Researcher: Which surface does the binder cover on this target, a Halomonas enzyme resembling the ribosomal protein S18 acetylase RimI?

Modeller: A stretch of beta strands with neighbouring helices and loops. The structures and shifts in binding described here are computed, not measured.

Researcher: The target sequence is MLSLSPARESDRDWAAALVRTNMREAYECHGLDWHPEAFEADWAAGENHLLWCEGACVGYLRLHYGEGIGYLQDLQIVAGRRDVGLGARALEAAKARARERRLEALRLKVFADSVAVRFYRRHGFVTLLDEPPLIGMECRLAAAG

The 63-residue minibinder starts as MKKRIVTSYEIQIYPDYIKIILFFKDGTKKEYRKVKNEFFKLNKYIEAQLLYNKVSKDYEIEK

Modelled complex:
């Protein structure tokens, strides 16, 4: 079973390394540098969670909230575990967290050339904004349905 | 060649827009602005880097 726990300050460097590693190729393809200060600012402003499966930490996610909307700013699974459905379970956990907070929708940005676009589309996200090289996607969170 | 050479840039973040200032080898500068889109809570440095990448394509970049 996948579960969330609040990330602590002592987890920050591990989370940063995971995000940097997972996003390295995408950043390189799009001319982006890794800026530790940017990650630190997002960490400080966000709701940070570790993801656990059977006693092992398998990932990290970060949420931000505003005006009834949840923003999934980061969702990362350790290498070698993405193909066993942990990404889908992590995304459902993020949705459950957003529902606990009574949010109307969950939003994200993703590089338009990422394989993750198909993953999000399969899980109820629709594209609402095309801002190359990114697209913005949204999943409405029905309260009754 | 008519392309100016960019030697550095600066990011300035305001409540409702981001400004990029390009500094050129000839001592001149140029400003670009983008209205922030709060639909997505993108990290401000990433958003600014994307703007820089877009506008800097018109110029040569000093290695």
């Amino acid at each position: 079973m996948l579960s969330l726990s609040p990330a602590r300050e002592s987890d920050r460097d591990w989370a940063a390394a995971l995000v940097r590693t997972n996003m390295r190729e995408a950043y390189e393809c799009h001319g982006l540098d890794w800026h530790p200060e940017a990650f630190e600012a997002d960490w400080a402003a966000g709701e940070n969670h570790l993801l656990w499966c059977e006693g092992a930490c398998v990932g990290y996610l970060r949420l931000h909230y505003g005006e009834g909307i949840g923003y999934l700013q980061d969702l990362q699974i350790v290498a070698g575990r993405r193909d066993v459905g942990l990404g889908a379970r992590a995304l459902e956990a993020a949705k459950a967290r957003a529902r606990e907070r009574r949010l109307e929708a969950l939003r994200l940005k993703v590089f338009a050339d990422s394989v993750a676009v198909r993953f999000y589309r399969r899980h109820g996200f629709v594209t609402l904004l095309d801002e190359p090289p990114l697209i913005g996607m949204e999943c409405r969170l029905a309260a009754a349905g | 060649m008519k392309k100016r050479i960019v030697t550095s840039y600066e990011i300035q973040i305001y409540p409702d827009y981001i400004k990029i200032i390009l500094f050129f080898k000839d001592g001149t500068k140029k400003e670009y602005r983008k209205v922030k889109n709060e639909f997505f809570k993108l990290n401000k440095y990433i958003e600014a880097q994307l703007l820089y990448n877009k506008v800097s394509k018109d110029y040569e970049i000093e290695k």

What does F to D at position 39, in a binder loop, do?

Modeller: Predicted binding stays about the same. Neither version can be placed reliably on the target, so contacts explain nothing here. The start remains the working design, against which candidates are compared.

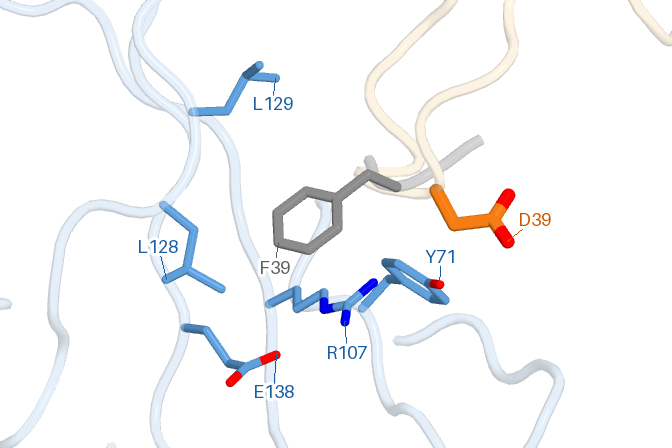
F to D at position 39, with the old side chain gray, the new one orange, and target Y71, R107, L128, L129 and E138 blue. Here and below, any dashes link polar atoms that lie close in one sampled model; a bond that most other predictions lack is treated as absent in the text.

Researcher: And Q to N at position 49, in the binder's helix?

Modeller: That candidate is predicted to bind worse and is dropped. The amide side chain gets shorter, but without a dependable pose the cause is unclear.

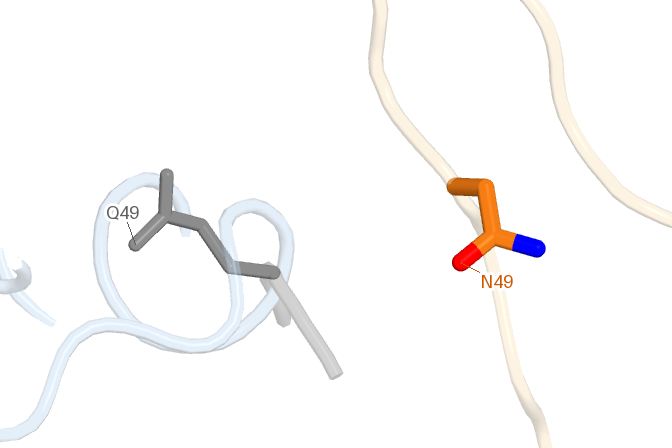
Q to N at position 49, with the old binder laid onto the new pose and no target residue close enough to draw.

Researcher: What about K to R at position 44, in the same helix?

Modeller: The modelled interface improves, and this becomes the working design. The binder now has a definable pose, although R44 keeps the positive charge and makes no consistent target contact, leaving the gain unexplained.

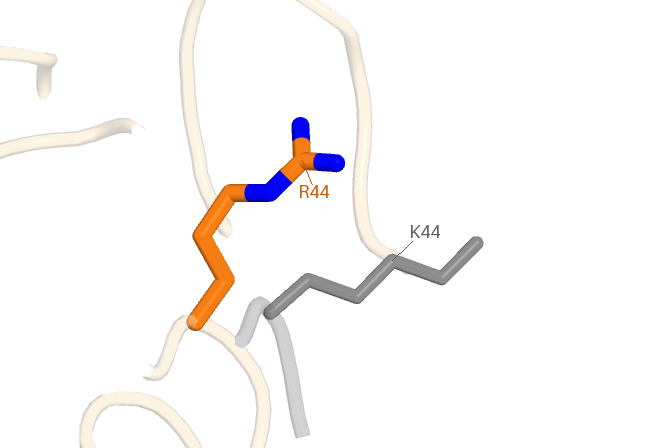
K to R at position 44, with no target residue near enough to show.

Researcher: Suppose the helix takes Y to H at position 45 and L to M at position 50.

Modeller: Predicted affinity is far lower, so both are discarded. Y45 rested against target H35 and A38, and L50 against the hydrophobic target residues L32, P133 and L134; now the pose is uncertain. A smaller, more polar ring or a more flexible chain could fit poorly, but their effects cannot be separated.

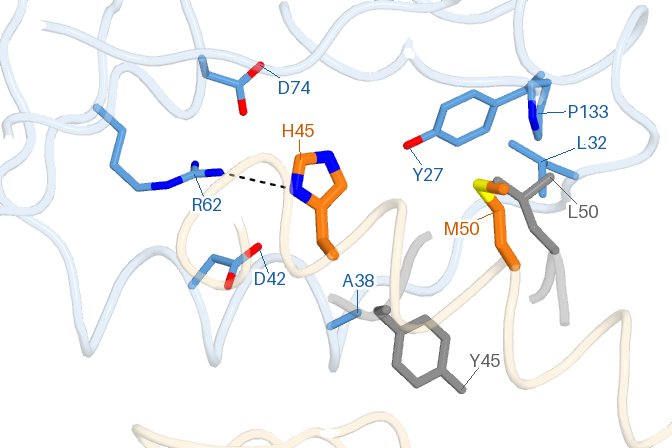
Y to H at position 45 and L to M at position 50, with target residues including Y27, L32, A38 and P133.

Researcher: How about F to D at position 39 with L to F at position 42, both in the loop?

Modeller: The pair is expected to hurt and is not kept. F39 lay among target R107, L108, K109, L128, L129, G136 and M137, whereas D39 makes only a backbone hydrogen bond to R107. Binder position 42 trades target Y71, Q73 and L108 for L134, retaining K109. Binder F40 takes up some of the vacated surface, apparently without compensating fully.

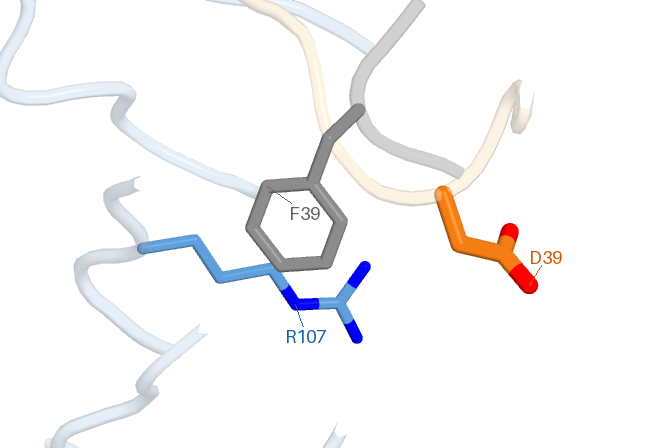
F to D at position 39 beside target R107, with the old binder laid onto the new pose.

Researcher: What happens with K to Y at position 41, also in the loop?

Modeller: Predicted affinity is higher, and Y41 joins the working design. The lysine touched target Y65 and Y71. The tyrosine lies against target H64 and Y71 and adds a backbone hydrogen bond to Q73. A ring plausibly suits these aromatic neighbours, though the backbone's placement may matter more.

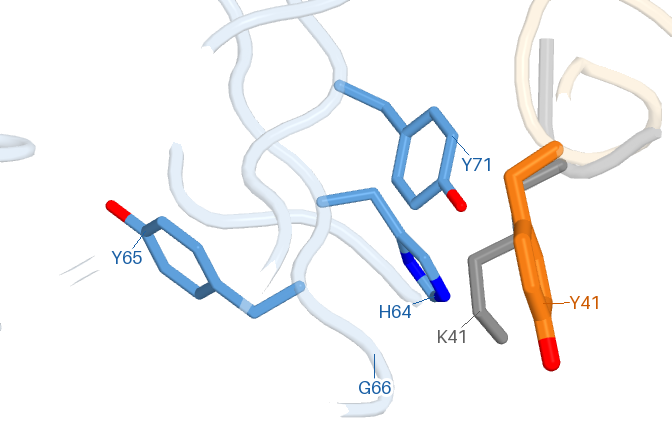
K to Y at position 41, with target H64, Y65, G66 and Y71.

Researcher: And E to L at position 38 with F to V at position 39?

Modeller: The modelled interface deteriorates sharply, and neither stays. In the loop, E38 made backbone hydrogen bonds to target Y71 and R107, while F39 reached across to target L128, L129 and M137. No reliable pose remains. Valine may be too short, but either change could be responsible.

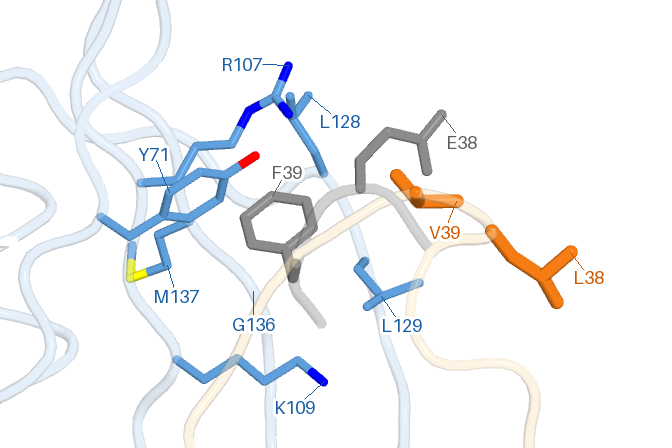
E to L at position 38 and F to V at position 39, laid onto the earlier pose, with target residues including Y71, R107 and L129.

Researcher: What about F to A at position 39 alone?

Modeller: It is predicted to bind far worse, so F39 stays. Removing the ring leaves the binder without a settled placement. I infer that the ring anchors it between target L128, L129, M137 and the hydrocarbon stems of R107 and K109.

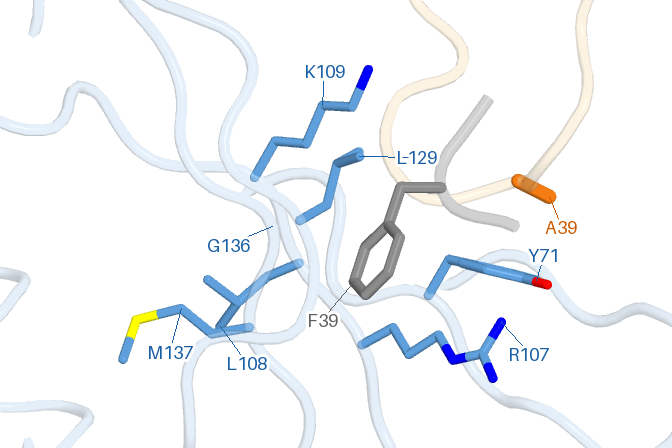
F to A at position 39, with target residues including R107, K109, L129 and M137.

Researcher: Back in the helix, L to I at position 50?

Modeller: Predicted affinity is essentially unchanged, and L50 is retained. Isoleucine loses target L32 but still meets P133 and L134, suggesting that this hydrophobic patch accepts either branching pattern.

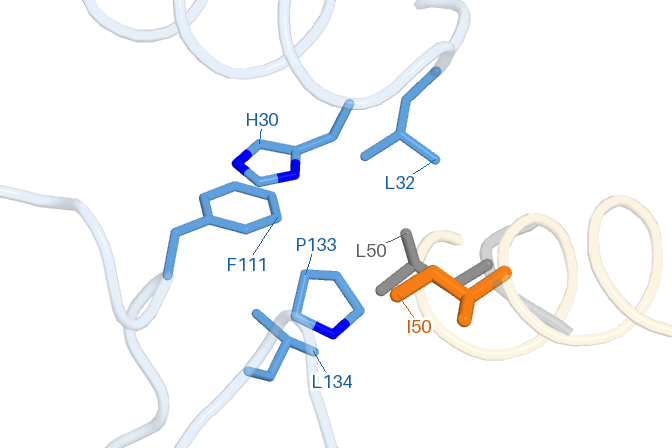
L to I at position 50, with target H30, L32, F111, P133 and L134.

Researcher: What does F to D at position 39 do in the current working design?

Modeller: Here it is expected to hurt greatly and is rejected. The pose becomes uncertain, probably because a short, charged group cannot replace the ring's nonpolar packing, even with target R107 and K109 nearby. The same change may have been neutral at the start because there was no settled interface to lose.

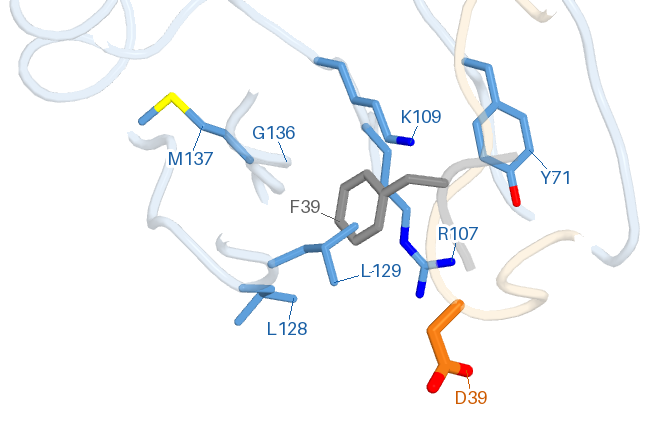
F to D at position 39, laid onto the earlier pose, with target residues including R107, K109, L128 and L129.

Researcher: And Y to P at position 41?

Modeller: The modelled interface holds about level, and Y41 remains. Proline preserves the contacts with target H64 and Y71 and the backbone hydrogen bond to Q73, so aromaticity seems unnecessary here.

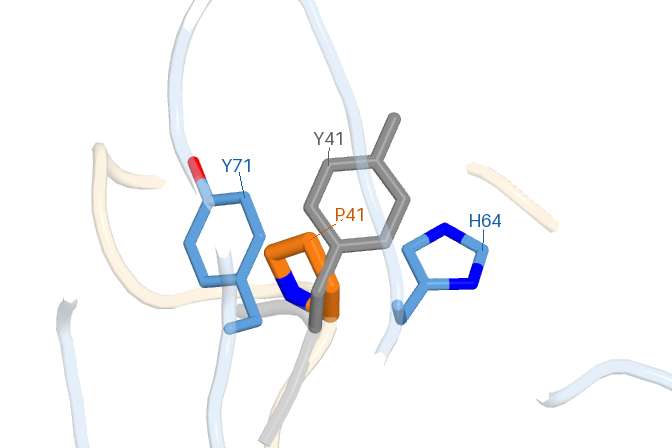
Y to P at position 41, with target H64 and Y71.

Researcher: What of E to T at position 47 with N to L at position 53, both helical?

Modeller: This candidate is predicted to bind better, and both carry forward. E47 formed a salt bridge with target K109 but sat near the negative target E131. T47 hydrogen-bonds to K109 without that repulsion. L53 gives up asparagine's hydrogen bonds to the backbone of target H30 and G31 and only grazes that region. Elsewhere, binder R44 gains a salt bridge with target D42. Charge relief is a plausible reason, but neither change is isolated.

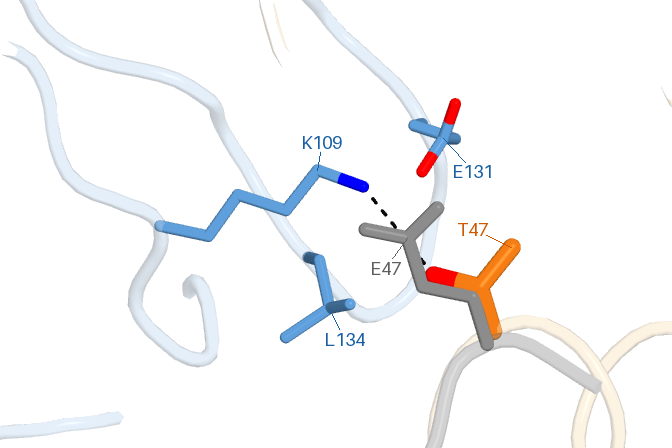
E to T at position 47, with target K109, E131 and L134.

Researcher: How do Q to R at position 49 and L to K at position 50 fare?

Modeller: Predicted affinity is much lower, and the pair is set aside. Q49 hydrogen-bonded to the backbone of target D33, and both residues touched target L32. The candidate has no trustworthy pose. Putting a charge on L50's hydrophobic patch is probably costly, though the arginine may contribute.

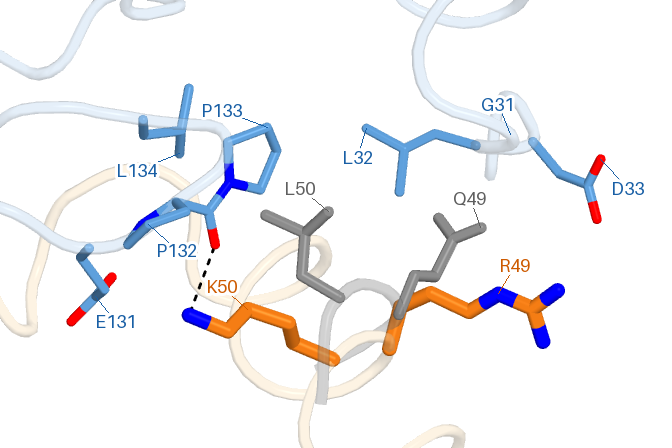
Q to R at position 49 and L to K at position 50, with target residues including L32, D33, P133 and L134.

Researcher: And in the loop, L to A at position 42 with N to D at position 43?

Modeller: Together they are expected to help, and both enter the working design. A42 keeps only target L108 and K109 from leucine's broader contacts. D43 touches K109 as asparagine did, and takes over the backbone hydrogen bond to it from position 42. A smaller residue may let the loop settle, and an acid may suit the nearby lysine, but the credit belongs to the pair.

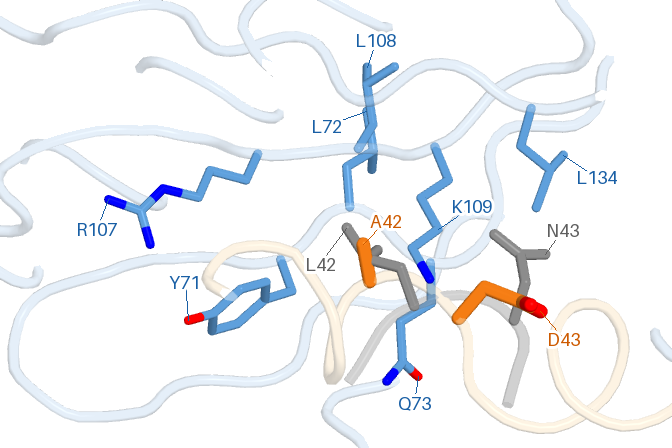
L to A at position 42 and N to D at position 43, with target residues including Y71, Q73, L108 and K109.

Researcher: What about F to V at position 39 with L to I at position 53?

Modeller: The modelled interface deteriorates greatly, so neither is adopted. V39 holds none of phenylalanine's contacts steadily, and I53 just brushes target H30, G31 and L32, where leucine rested on G31. The binder shifts, losing hydrogen bonds to target E131 and R107. The alanine result makes the missing ring the likelier cause.

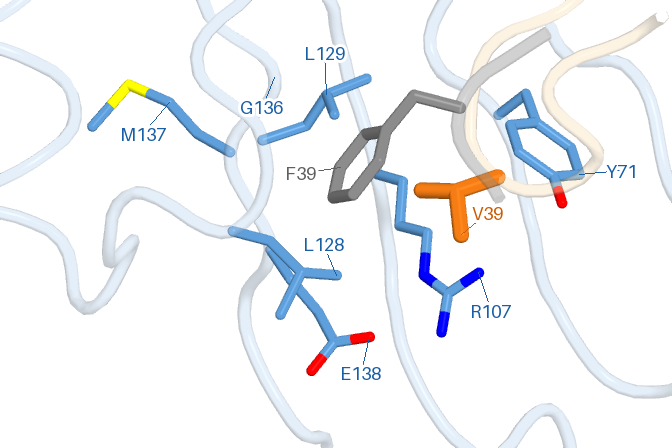
F to V at position 39, with target residues including R107, L128, L129 and M137.

Researcher: And F to W at position 39 with I to L at position 46, in the helix?

Modeller: That is predicted to bind far worse, leaving the working design as it is. W39 keeps phenylalanine's partners except target E138. Binder position 46 retains target F111 but exchanges Y27 for L32 and L134. Salt bridges form with target R107 and K109, yet binder K34 and N37 lose contacts with target E131. The larger ring may displace the loop, but the contacts do not clearly explain so large a loss or assign it to either change.

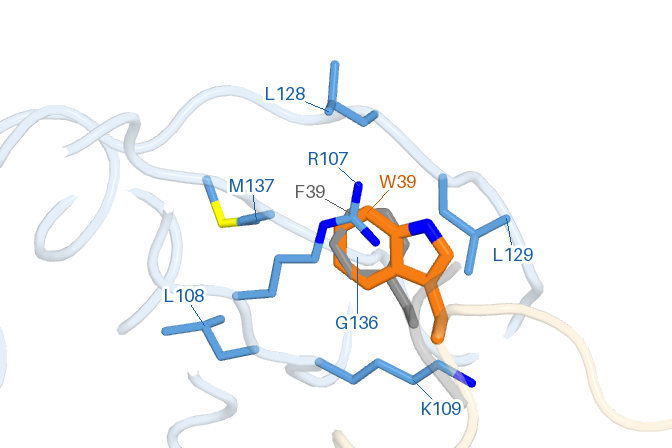
F to W at position 39, with target residues including R107, K109, L128 and M137.

Researcher: Which design comes out best overall?

Modeller: The one carrying Y41, A42, D43, R44, T47 and L53, predicted to bind far better than the start, with a confidently modelled interface: MKKRIVTSYEIQIYPDYIKIILFFKDGTKKEYRKVKNEFFYADRYITAQLLYLKVSKDYEIEK

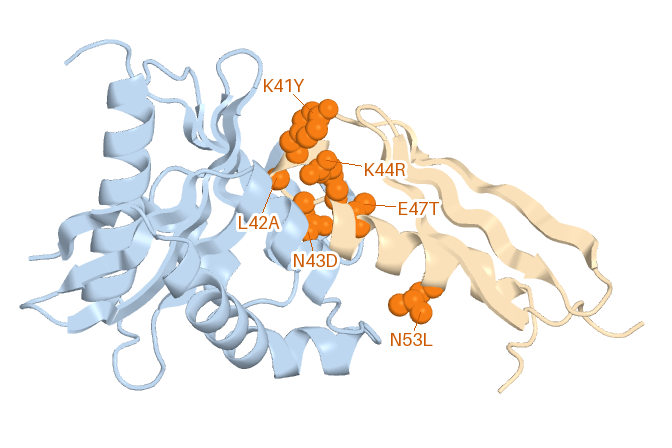
The final complex, with the target pale blue, the binder pale orange and side chains differing from the start as orange spheres.

Researcher: So what does this target want from a binder?

Modeller: The predictions favor a loop against its strands, anchored by phenylalanine at position 39, with backbone hydrogen bonds to target Q73, R107 and K109. Position 41 takes tyrosine or proline, and a small A42 paired with an acidic D43 is favored. Binder K34 and N37 supply polar partners for target E131.

Along the helix, they favor arginine at 44 opposite target D42, a neutral hydrogen-bonding T47 introduced alongside L53, glutamine at 49, and leucine or isoleucine at 50. Y45 and I46 add aromatic and aliphatic packing, though neither is varied alone. The predictions argue against shrinking or charging position 39 and, less certainly because those changes come paired, against tryptophan there and methionine or lysine at 50.